Fitting a minibinder to a phage integrase family protein

An arginine flanked by histidines marked this site on the target, a phage integrase family protein from Balnearium lithotrophicum. Facing it was a two-helix minibinder of 71 residues. Every structure and binding outcome here was predicted, and none was measured.

Target sequence: MNTHLRHLKASLTKAVEWEFIKEHPFKGYKLLKVQQKPPAFLLPEQIERVLSVIDNDFWSFVFKIFIYTGMRLSEVANLQWKDIDLNRGVITVRKAKNYQTRVIPLHPKLRAEVEKRLPAVGKVVPYHKDYIYHKIKGYLKKAGFPNLRVHDLRHTFASLMVMSGVDLKTVQELLGHQDYRTTEIYAHLAPYHLQDAIRKLPI

Starting binder: DDEEEEDIDDTIFLLWLMAKMAYQLLQEAAEAAKNGAGESDLPLTPEEFQRLKNIYYEILRFIKELQKKLQ

The predicted pose of the binder on its target:
């Protein structure tokens, strides 16, 4: 085996990568080097880890609300039983700032938790948002995620939806997120049919 | 305020997902071209590739701008 030939091949491969980069600059080989730090969220096995440390049935239910709806902390704190429509299989959510509403499909696992607690009236989570924050944050820390924010559960929901093949426009709508920059970018990305690329992401 | 920071944070997250998807398609196109695929077999024309690359860098710029607002 000629060691100099292997080193020459490696050098030529590197040079090809540089020429390929110049022709298609920042194509694959360099794009991730300049990327920002990825956002934090839980993977499916990490969600199971958090659930395994929640030793209270009610707080397990609250965690599932966050994971299966993507609601903001303020929205969870204001959620009422009347907002959950089992016949239509949806939750109606109102953004606190401007009272805009959206409808979120009721995930089967969350539906099961809701049905166990009916009949019920009033707030689904009858605590102030600061208390909800501290309880959920405490379980995240106990599970080994001390730097994960409660808001990152909303991004965890979005990640689960993407992993399931839901397009990003629909994810944006489920989050109740309205931003003209992202809407414009969605329009520019639509011709590329990026849904197949999503299935290959190691989210 | 807290809601504004949450909206910015959500925008960053969504932009990051868009960037990852664009990156994946750009990577696939580059791999196909590197492996000698014919022009009709490439997932993107050269014009489409360049346009998607420009969108990808626009997304990265937006992420950086928004991250500065959260500092």
């Amino acid at each position: 085996m000629n060691t100099h030939l292997r080193h020459l091949k490696a050098s030529l491969t590197k040079a090809v990568e540089w020429e390929f980069i110049k022709e298609h600059p920042f194509k694959g080989y360099k794009l991730l080097k300049v990327q920002q730090k990825p956002p934090a969220f839980l993977l499916p096995e990490q969600i199971e880890r958090v659930l395994s440390v929640i030793d209270n049935d009610f707080w397990s239910f609250v965690f599932k609300i966050f994971i299966y709806t993507g609601m903001r902390l303020s929205e969870v704190a204001n959620l009422q039983w009347k907002d959950i429509d089992l016949n239509r299989g949806v939750i109606t959510v109102r953004k606190a700032k401007n009272y805009q509403t959206r409808v979120i499909p009721l995930h089967p696992k969350l539906r099961a938790e809701v049905e166990k607690r009916l009949p019920a009236v009033g707030k689904v989570v009858p605590y102030h948002k600061d208390y909800i924050y501290h309880k959920i944050k405490g379980y995240l820390k106990k599970a080994g995620f001390p730097n994960l924010r409660v808001h990152d559960l909303r991004h965890t929901f979005a990640s689960l939806m993407v992993m399931s093949g839901v397009d990003l426009k629909t994810v944006q709508e489920l989050l109740g997120h309205q931003d003209y920059r992202t809407t414009e970018i969605y329009a520019h990305l639509a011709p590329y049919h990026l849904q197949d690329a999503i299935r290959k992401l190691p989210i | 305020d807290d809601e504004e920071e949450e909206d910015i944070d959500d925008t960053i997250f969504l932009l990051w997902l868009m960037a990852k998807m664009a990156y994946q398609l750009l990577q696939e196109a580059a791999e196909a071209a590197k492996n000698g695929a014919g022009e009709s077999d490439l997932p993107l024309t050269p014009e489409e590739f360049q346009r998607l690359k420009n969108i990808y860098y626009e997304i990265l710029r937006f992420i950086k701008e928004l991250q500065k607002k959260l500092q």

Each variant was compared with the parent sequence, the best design up to that point. Mutated residues always belong to the binder, and the residues they touch belong to the target.

We began with p.Lys34Ala/p.Phe62Tyr/p.Ile63Met. Lys34 had no steady partner, while on the second helix Phe62 lay against Arg181 and Ile185, and Ile63 against Gln36. Honestly, the mutant looked like an improvement in the prediction. Tyr62 hydrogen-bonded to Asp179, Met63 stayed on Gln36, and Ala34 remained free. The added hydroxyl may have helped, though it was not tested alone. All three mutations were carried forward.

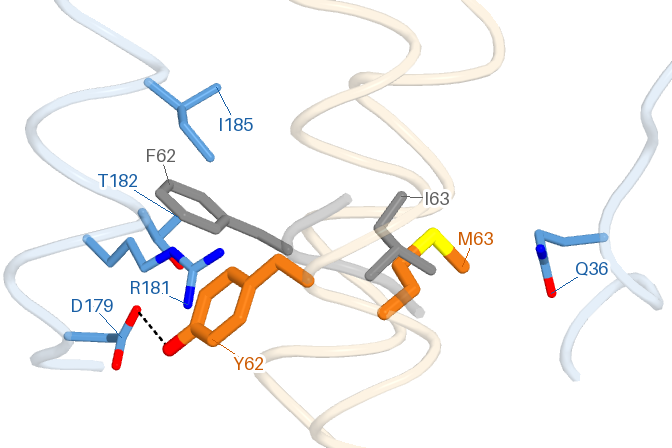
Mutations p.Phe62Tyr/p.Ile63Met near target Gln36, Asp179 and Arg181, with old side chains gray, new ones orange and target residues blue. In every panel, a dashed line is a polar contact in that particular model; some don't hold up in repeat predictions, and the text doesn't count them.

Next came p.Phe13Leu/p.Met18Glu/p.Tyr62Met. On the first helix, Phe13 touched Pro39, Phe41, His155 and Ala158, and Met18 sat in a largely hydrophobic patch around Leu168 and Leu189. Tyr62 held Asp179. The variant was predicted to bind about equally. In a shifted pose, Leu13 and Glu18 kept some old partners and Met62 found Thr182 and Ile185, perhaps offsetting the lost hydrogen bond.

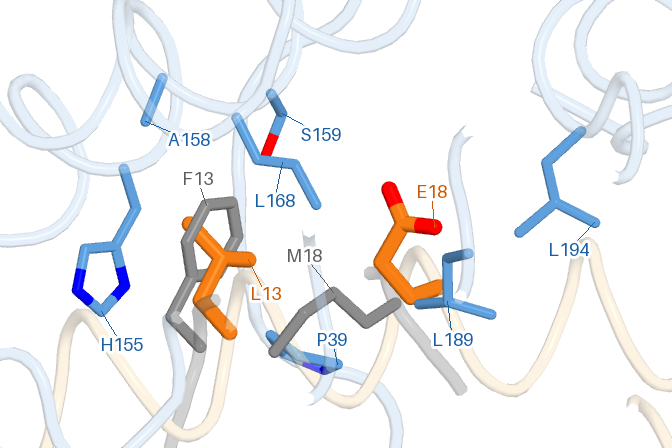
Mutations p.Phe13Leu/p.Met18Glu near target Pro39, His155, Leu168 and Leu189.

In p.Glu3Met/p.Glu31Asp/p.Glu48Arg, Glu3 had rested on Lys97 and Glu48 on Tyr192, with Glu31 free. The model's output was unaltered binding. Met3 let go, while Arg48 kept the backbone hydrogen bond to Tyr192 and also bonded to the backbone of Pro191. Gains and losses apparently balanced.

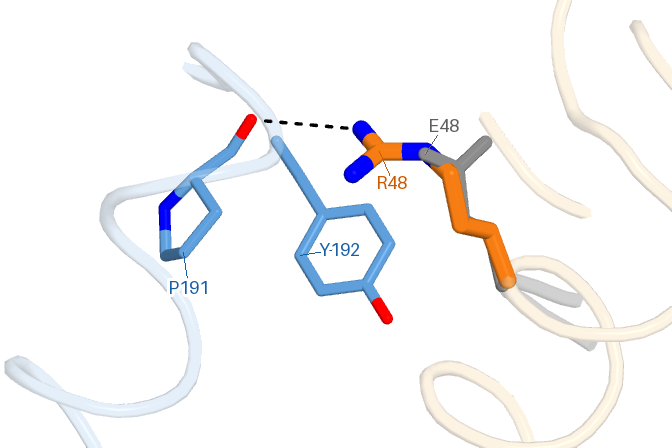
Mutation p.Glu48Arg beside target Pro191 and Tyr192.

Then came p.Thr11Ser/p.Met21Gln/p.Ala32Glu, all on the first helix. Thr11 hydrogen-bonded to His177, Met21 nestled against Leu168, Leu194 and Ile198, and Ala32 was free. With these swapped in, the design ended up a stronger predicted binder. The pose shifted, Ser11 bonded to both His177 and Asp179, and binder Leu15 settled on Thr182. Gln21 and Glu32 only grazed the target, so the new bond or the reseating may have been responsible. This became the parent sequence.

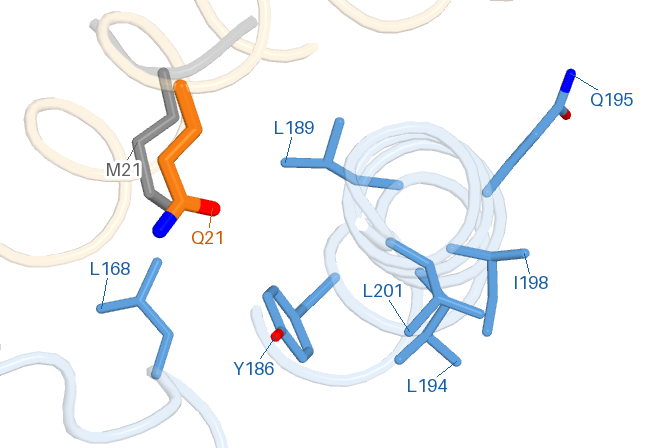
Mutation p.Met21Gln among target Leu168, Leu189, Leu194 and Ile198.

With p.Tyr23Lys/p.Leu42Arg/p.Lys53Arg, Tyr23 had touched Leu31 and Lys33, Lys53 had touched Tyr29 and Leu31, and Leu42 was free in the loop. Honestly, the modelled mutant looked like a wash. Lys23 lost contact, Arg53 kept Tyr29, and Arg42 brushed Arg199, suggesting that this edge tolerated change.

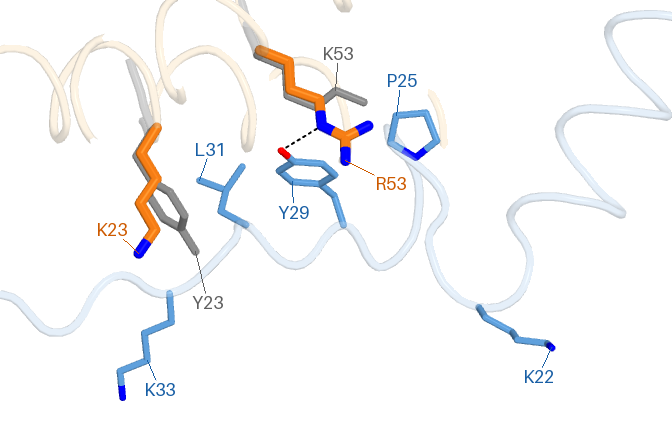
Mutations p.Tyr23Lys/p.Lys53Arg near target Tyr29, Leu31 and Lys33.

Now consider p.Asp10Ser/p.Met63Tyr/p.Glu65Asp. Asp10 formed a salt bridge with Arg154 and hydrogen bonds with His151 and His155. Met63 skimmed Gln36, and Glu65 paired with Arg181. By the prediction, the variant probably bound worse. The pose moved, Ser10 merely leaned on His177, and Tyr63 and Asp65 made only glancing contact. Losing both salt bridges was a plausible cause.

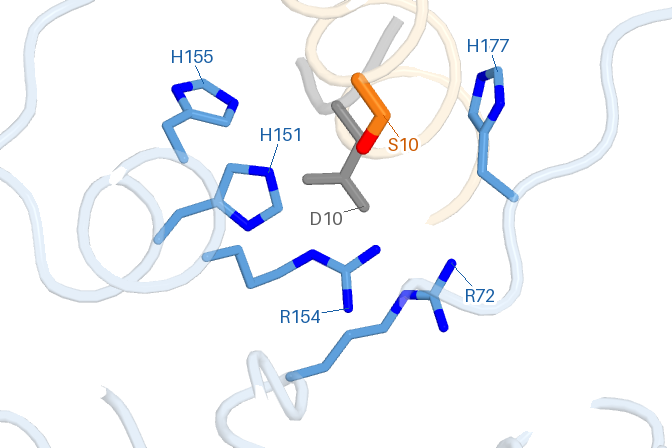
Mutation p.Asp10Ser near target His151, Arg154, His155 and His177.

In p.Asp7Asn/p.Ala37Val/p.Tyr57Gln, Asp7 had formed salt bridges with Arg72 and Lys95, Ala37 was free, and Tyr57 lay along Leu31 and Leu32, bonding to the latter's backbone. The model returned unaltered binding. Gln57 hardly reached Gly28, and Val37 stayed free. Asn7 traded the salt bridges for a hydrogen bond to the Gln178 backbone, which may have compensated.

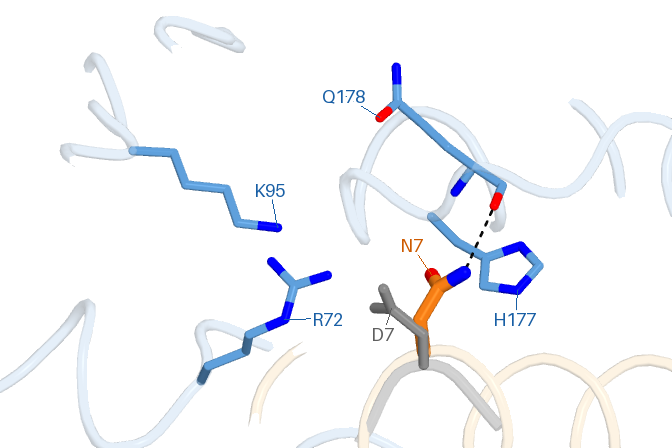
Mutation p.Asp7Asn near target Arg72, Lys95 and Gln178.

Next was p.Glu3Val/p.Leu15Lys/p.Leu25Trp. Along the first helix, Glu3 touched Lys97, Leu15 touched Thr182, and Leu25 met Tyr192 and Asp196. With these in place, the design ended up a far weaker predicted binder. It took a different pose, with Val3 grazing Arg72 and Ser74, Lys15 detached, and Trp25 on the target's Leu8 and Ser11. Charge at one leucine position, bulk at the other, or both likely disrupted the fit.

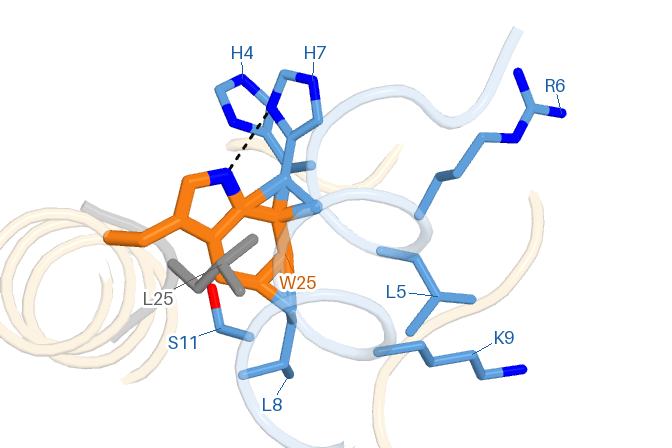
Mutation p.Leu25Trp near target Leu8 and Ser11, with the old binder laid onto the new pose.

For p.Phe13Leu/p.Gln21Arg/p.Glu32Lys, Phe13 had sat against Pro39, His155, Ala158 and Ser159, while Gln21 skimmed the Leu168 patch and Glu32 skimmed Arg199. Frankly, the prediction looked like a wash. The smaller Leu13 kept only Pro39 and His155, and Lys32 came away. Arg21 gained a hydrogen bond to His193 and a salt bridge to Asp196, possibly making up the difference.

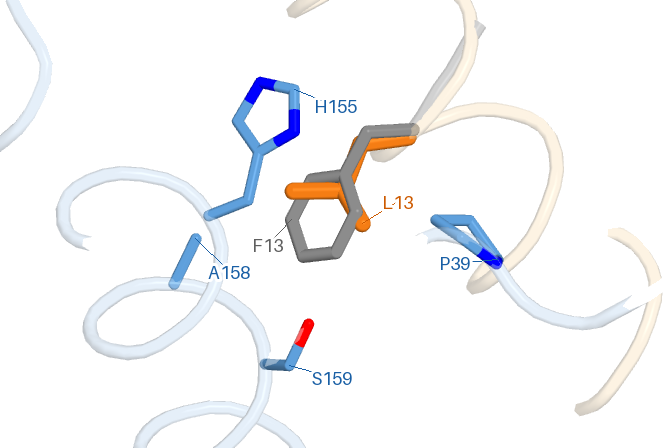
Mutation p.Phe13Leu among target Pro39, His155, Ala158 and Ser159.

In p.Ala30Phe/p.Glu32Gln/p.Glu58Tyr, Ala30 had brushed Phe26, Glu32 had brushed Arg199, and Glu58 had rested on Ile185. The variant was expected to bind worse. Phe30 reached Phe26 and Tyr29, Tyr58 added a hydrogen bond to Arg181, and Gln32 was free. The larger rings may have forced the accompanying pose shift, but the contacts did not clearly explain the decline.

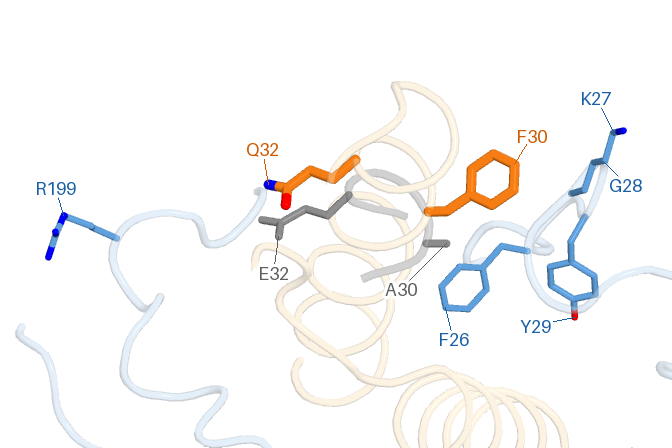
Mutations p.Ala30Phe/p.Glu32Gln near target Phe26, Tyr29 and Arg199.

Then came p.Asp10Gln/p.Ser11Asn/p.Tyr57Ile. Asp10 held Arg154 and its flanking histidines, Ser11 bonded to His177 and Asp179, and Tyr57 lay on Leu31 and Leu32. The model's output was impaired binding. In a shifted pose, Gln10 touched Arg154 and Leu175 without the old polar bonds, Asn11 bonded to Asp179 and Thr182, and Ile57 lost contact. Since Tyr57 had been replaced before without penalty, suspicion fell again on the missing carboxylate at position 10.

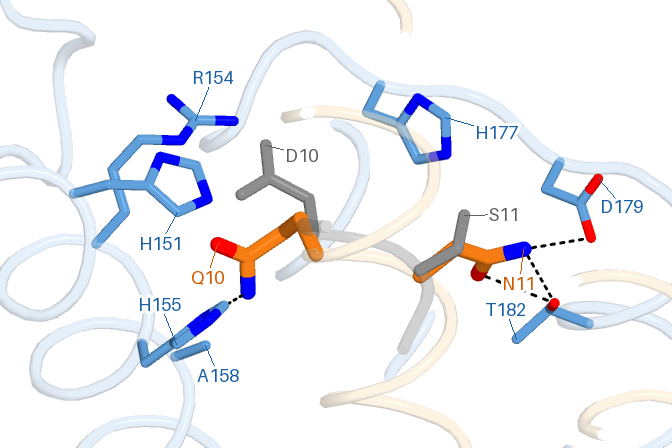
Mutations p.Asp10Gln/p.Ser11Asn near target Arg154, His177, Asp179 and Thr182.

With p.Asp7Asn/p.Leu15Phe/p.Glu58Leu, Asp7 had paired with Arg72 and Lys95, Leu15 had touched Thr182, and Glu58 had touched Ile185. These swaps left a weaker predicted binder. Asn7 again found the Gln178 backbone, Leu58 kept Ile185, and Phe15 spread across Arg181, Thr182 and Ile185 as the pose moved. Asn7 had been tolerated earlier, so the bulkier ring or the loss of Glu58 seemed likelier causes.

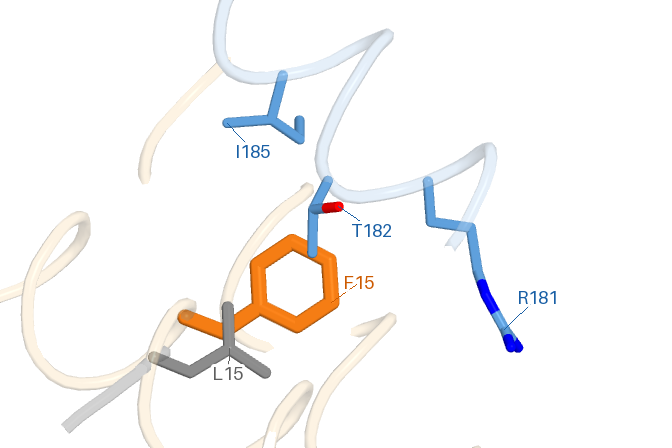
Mutation p.Leu15Phe against target Arg181, Thr182 and Ile185.

In p.Tyr23Phe/p.Leu42Met/p.Tyr56Phe, Tyr23 had lain on Leu31 and Lys33, Leu42 was free, and Tyr56 had hydrogen-bonded to the Leu32 backbone. Honestly, the computed result looked like a wash. The pose shifted, Phe23 moved to Phe20 and Ile21, Phe56 grazed Ile21, and Met42 stayed free. Neither hydroxyl seemed essential.

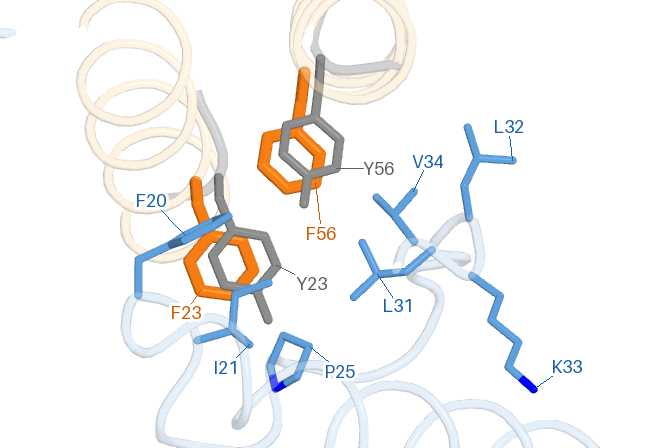
Mutations p.Tyr23Phe/p.Tyr56Phe near target Phe20, Ile21, Leu31 and Leu32.

Next came p.Leu15Ala/p.Leu25Ile/p.Gly36Asn. Leu15 rested on Thr182, Leu25 on Tyr192 and Asp196, and Gly36 was free in the loop. The variant probably bound worse, according to the model. Ile25 kept both partners and Asn36 had none, but Ala15 lost Thr182. A side chain too short to reach was the simplest reading.

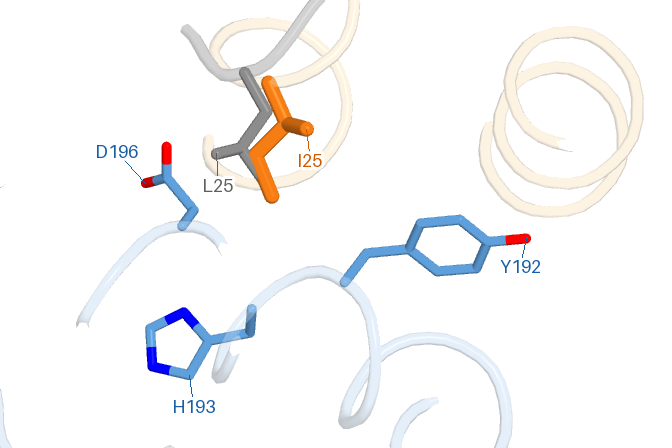
Mutation p.Leu25Ile beside target Tyr192, His193 and Asp196.

In p.Leu17Glu/p.Ala30Lys/p.Pro43Ala, Leu17 had touched Leu168, Ala30 had brushed Phe26, and Pro43 in the loop had met Arg199 and bonded through its backbone to Gln195. The model reported unaltered binding. Glu17 and Ala43 kept those contacts, while Lys30 skimmed Phe26 and Tyr29. The loop's hold presumably did not require a proline ring.

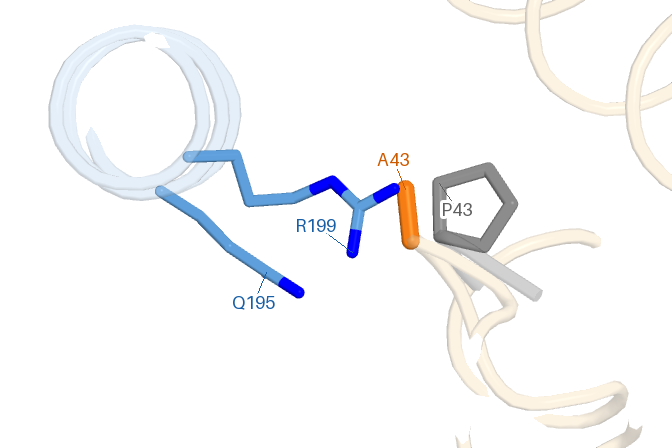
Mutation p.Pro43Ala beside target Gln195 and Arg199.

The best design overall was the fourth variant, which differed from the start by p.Thr11Ser/p.Met21Gln/p.Ala32Glu/p.Lys34Ala/p.Phe62Tyr/p.Ile63Met. It was predicted to bind better than the starting binder, with a confidently modelled interface.

Final binder: DDEEEEDIDDSIFLLWLMAKQAYQLLQEAAEEAANGAGESDLPLTPEEFQRLKNIYYEILRYMKELQKKLQ

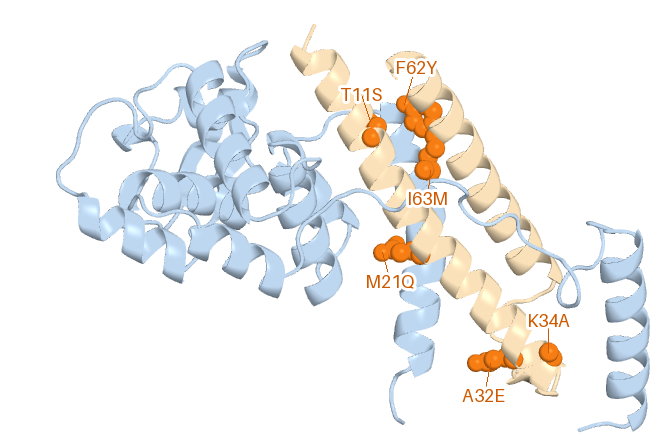
The whole final complex, with the target pale blue, the binder pale orange and the changed side chains as orange spheres.

So what did this target want? Mutations always came in groups, so each lesson is an inference. The predictions favored a first helix with aspartate at position 10, facing target Arg154, His151 and His155, and a medium-sized hydrophobic leucine at 15, against target Thr182. They also favored designs with a small hydroxyl side chain at 11 and tyrosine at 62, both reaching target Asp179, although the tyrosine was replaceable. Binder Phe13, Met18 and Leu25 supplied further packing, and positions 7, 13, 17, 18, 23 and 43 showed room for change.

The predictions disfavored variants that removed the charge at binder position 10, put lysine, phenylalanine or alanine at 15, replaced Leu25 or Glu58, or added a bulky ring at 30. Extra contacts from larger side chains were no guarantee of better predicted binding.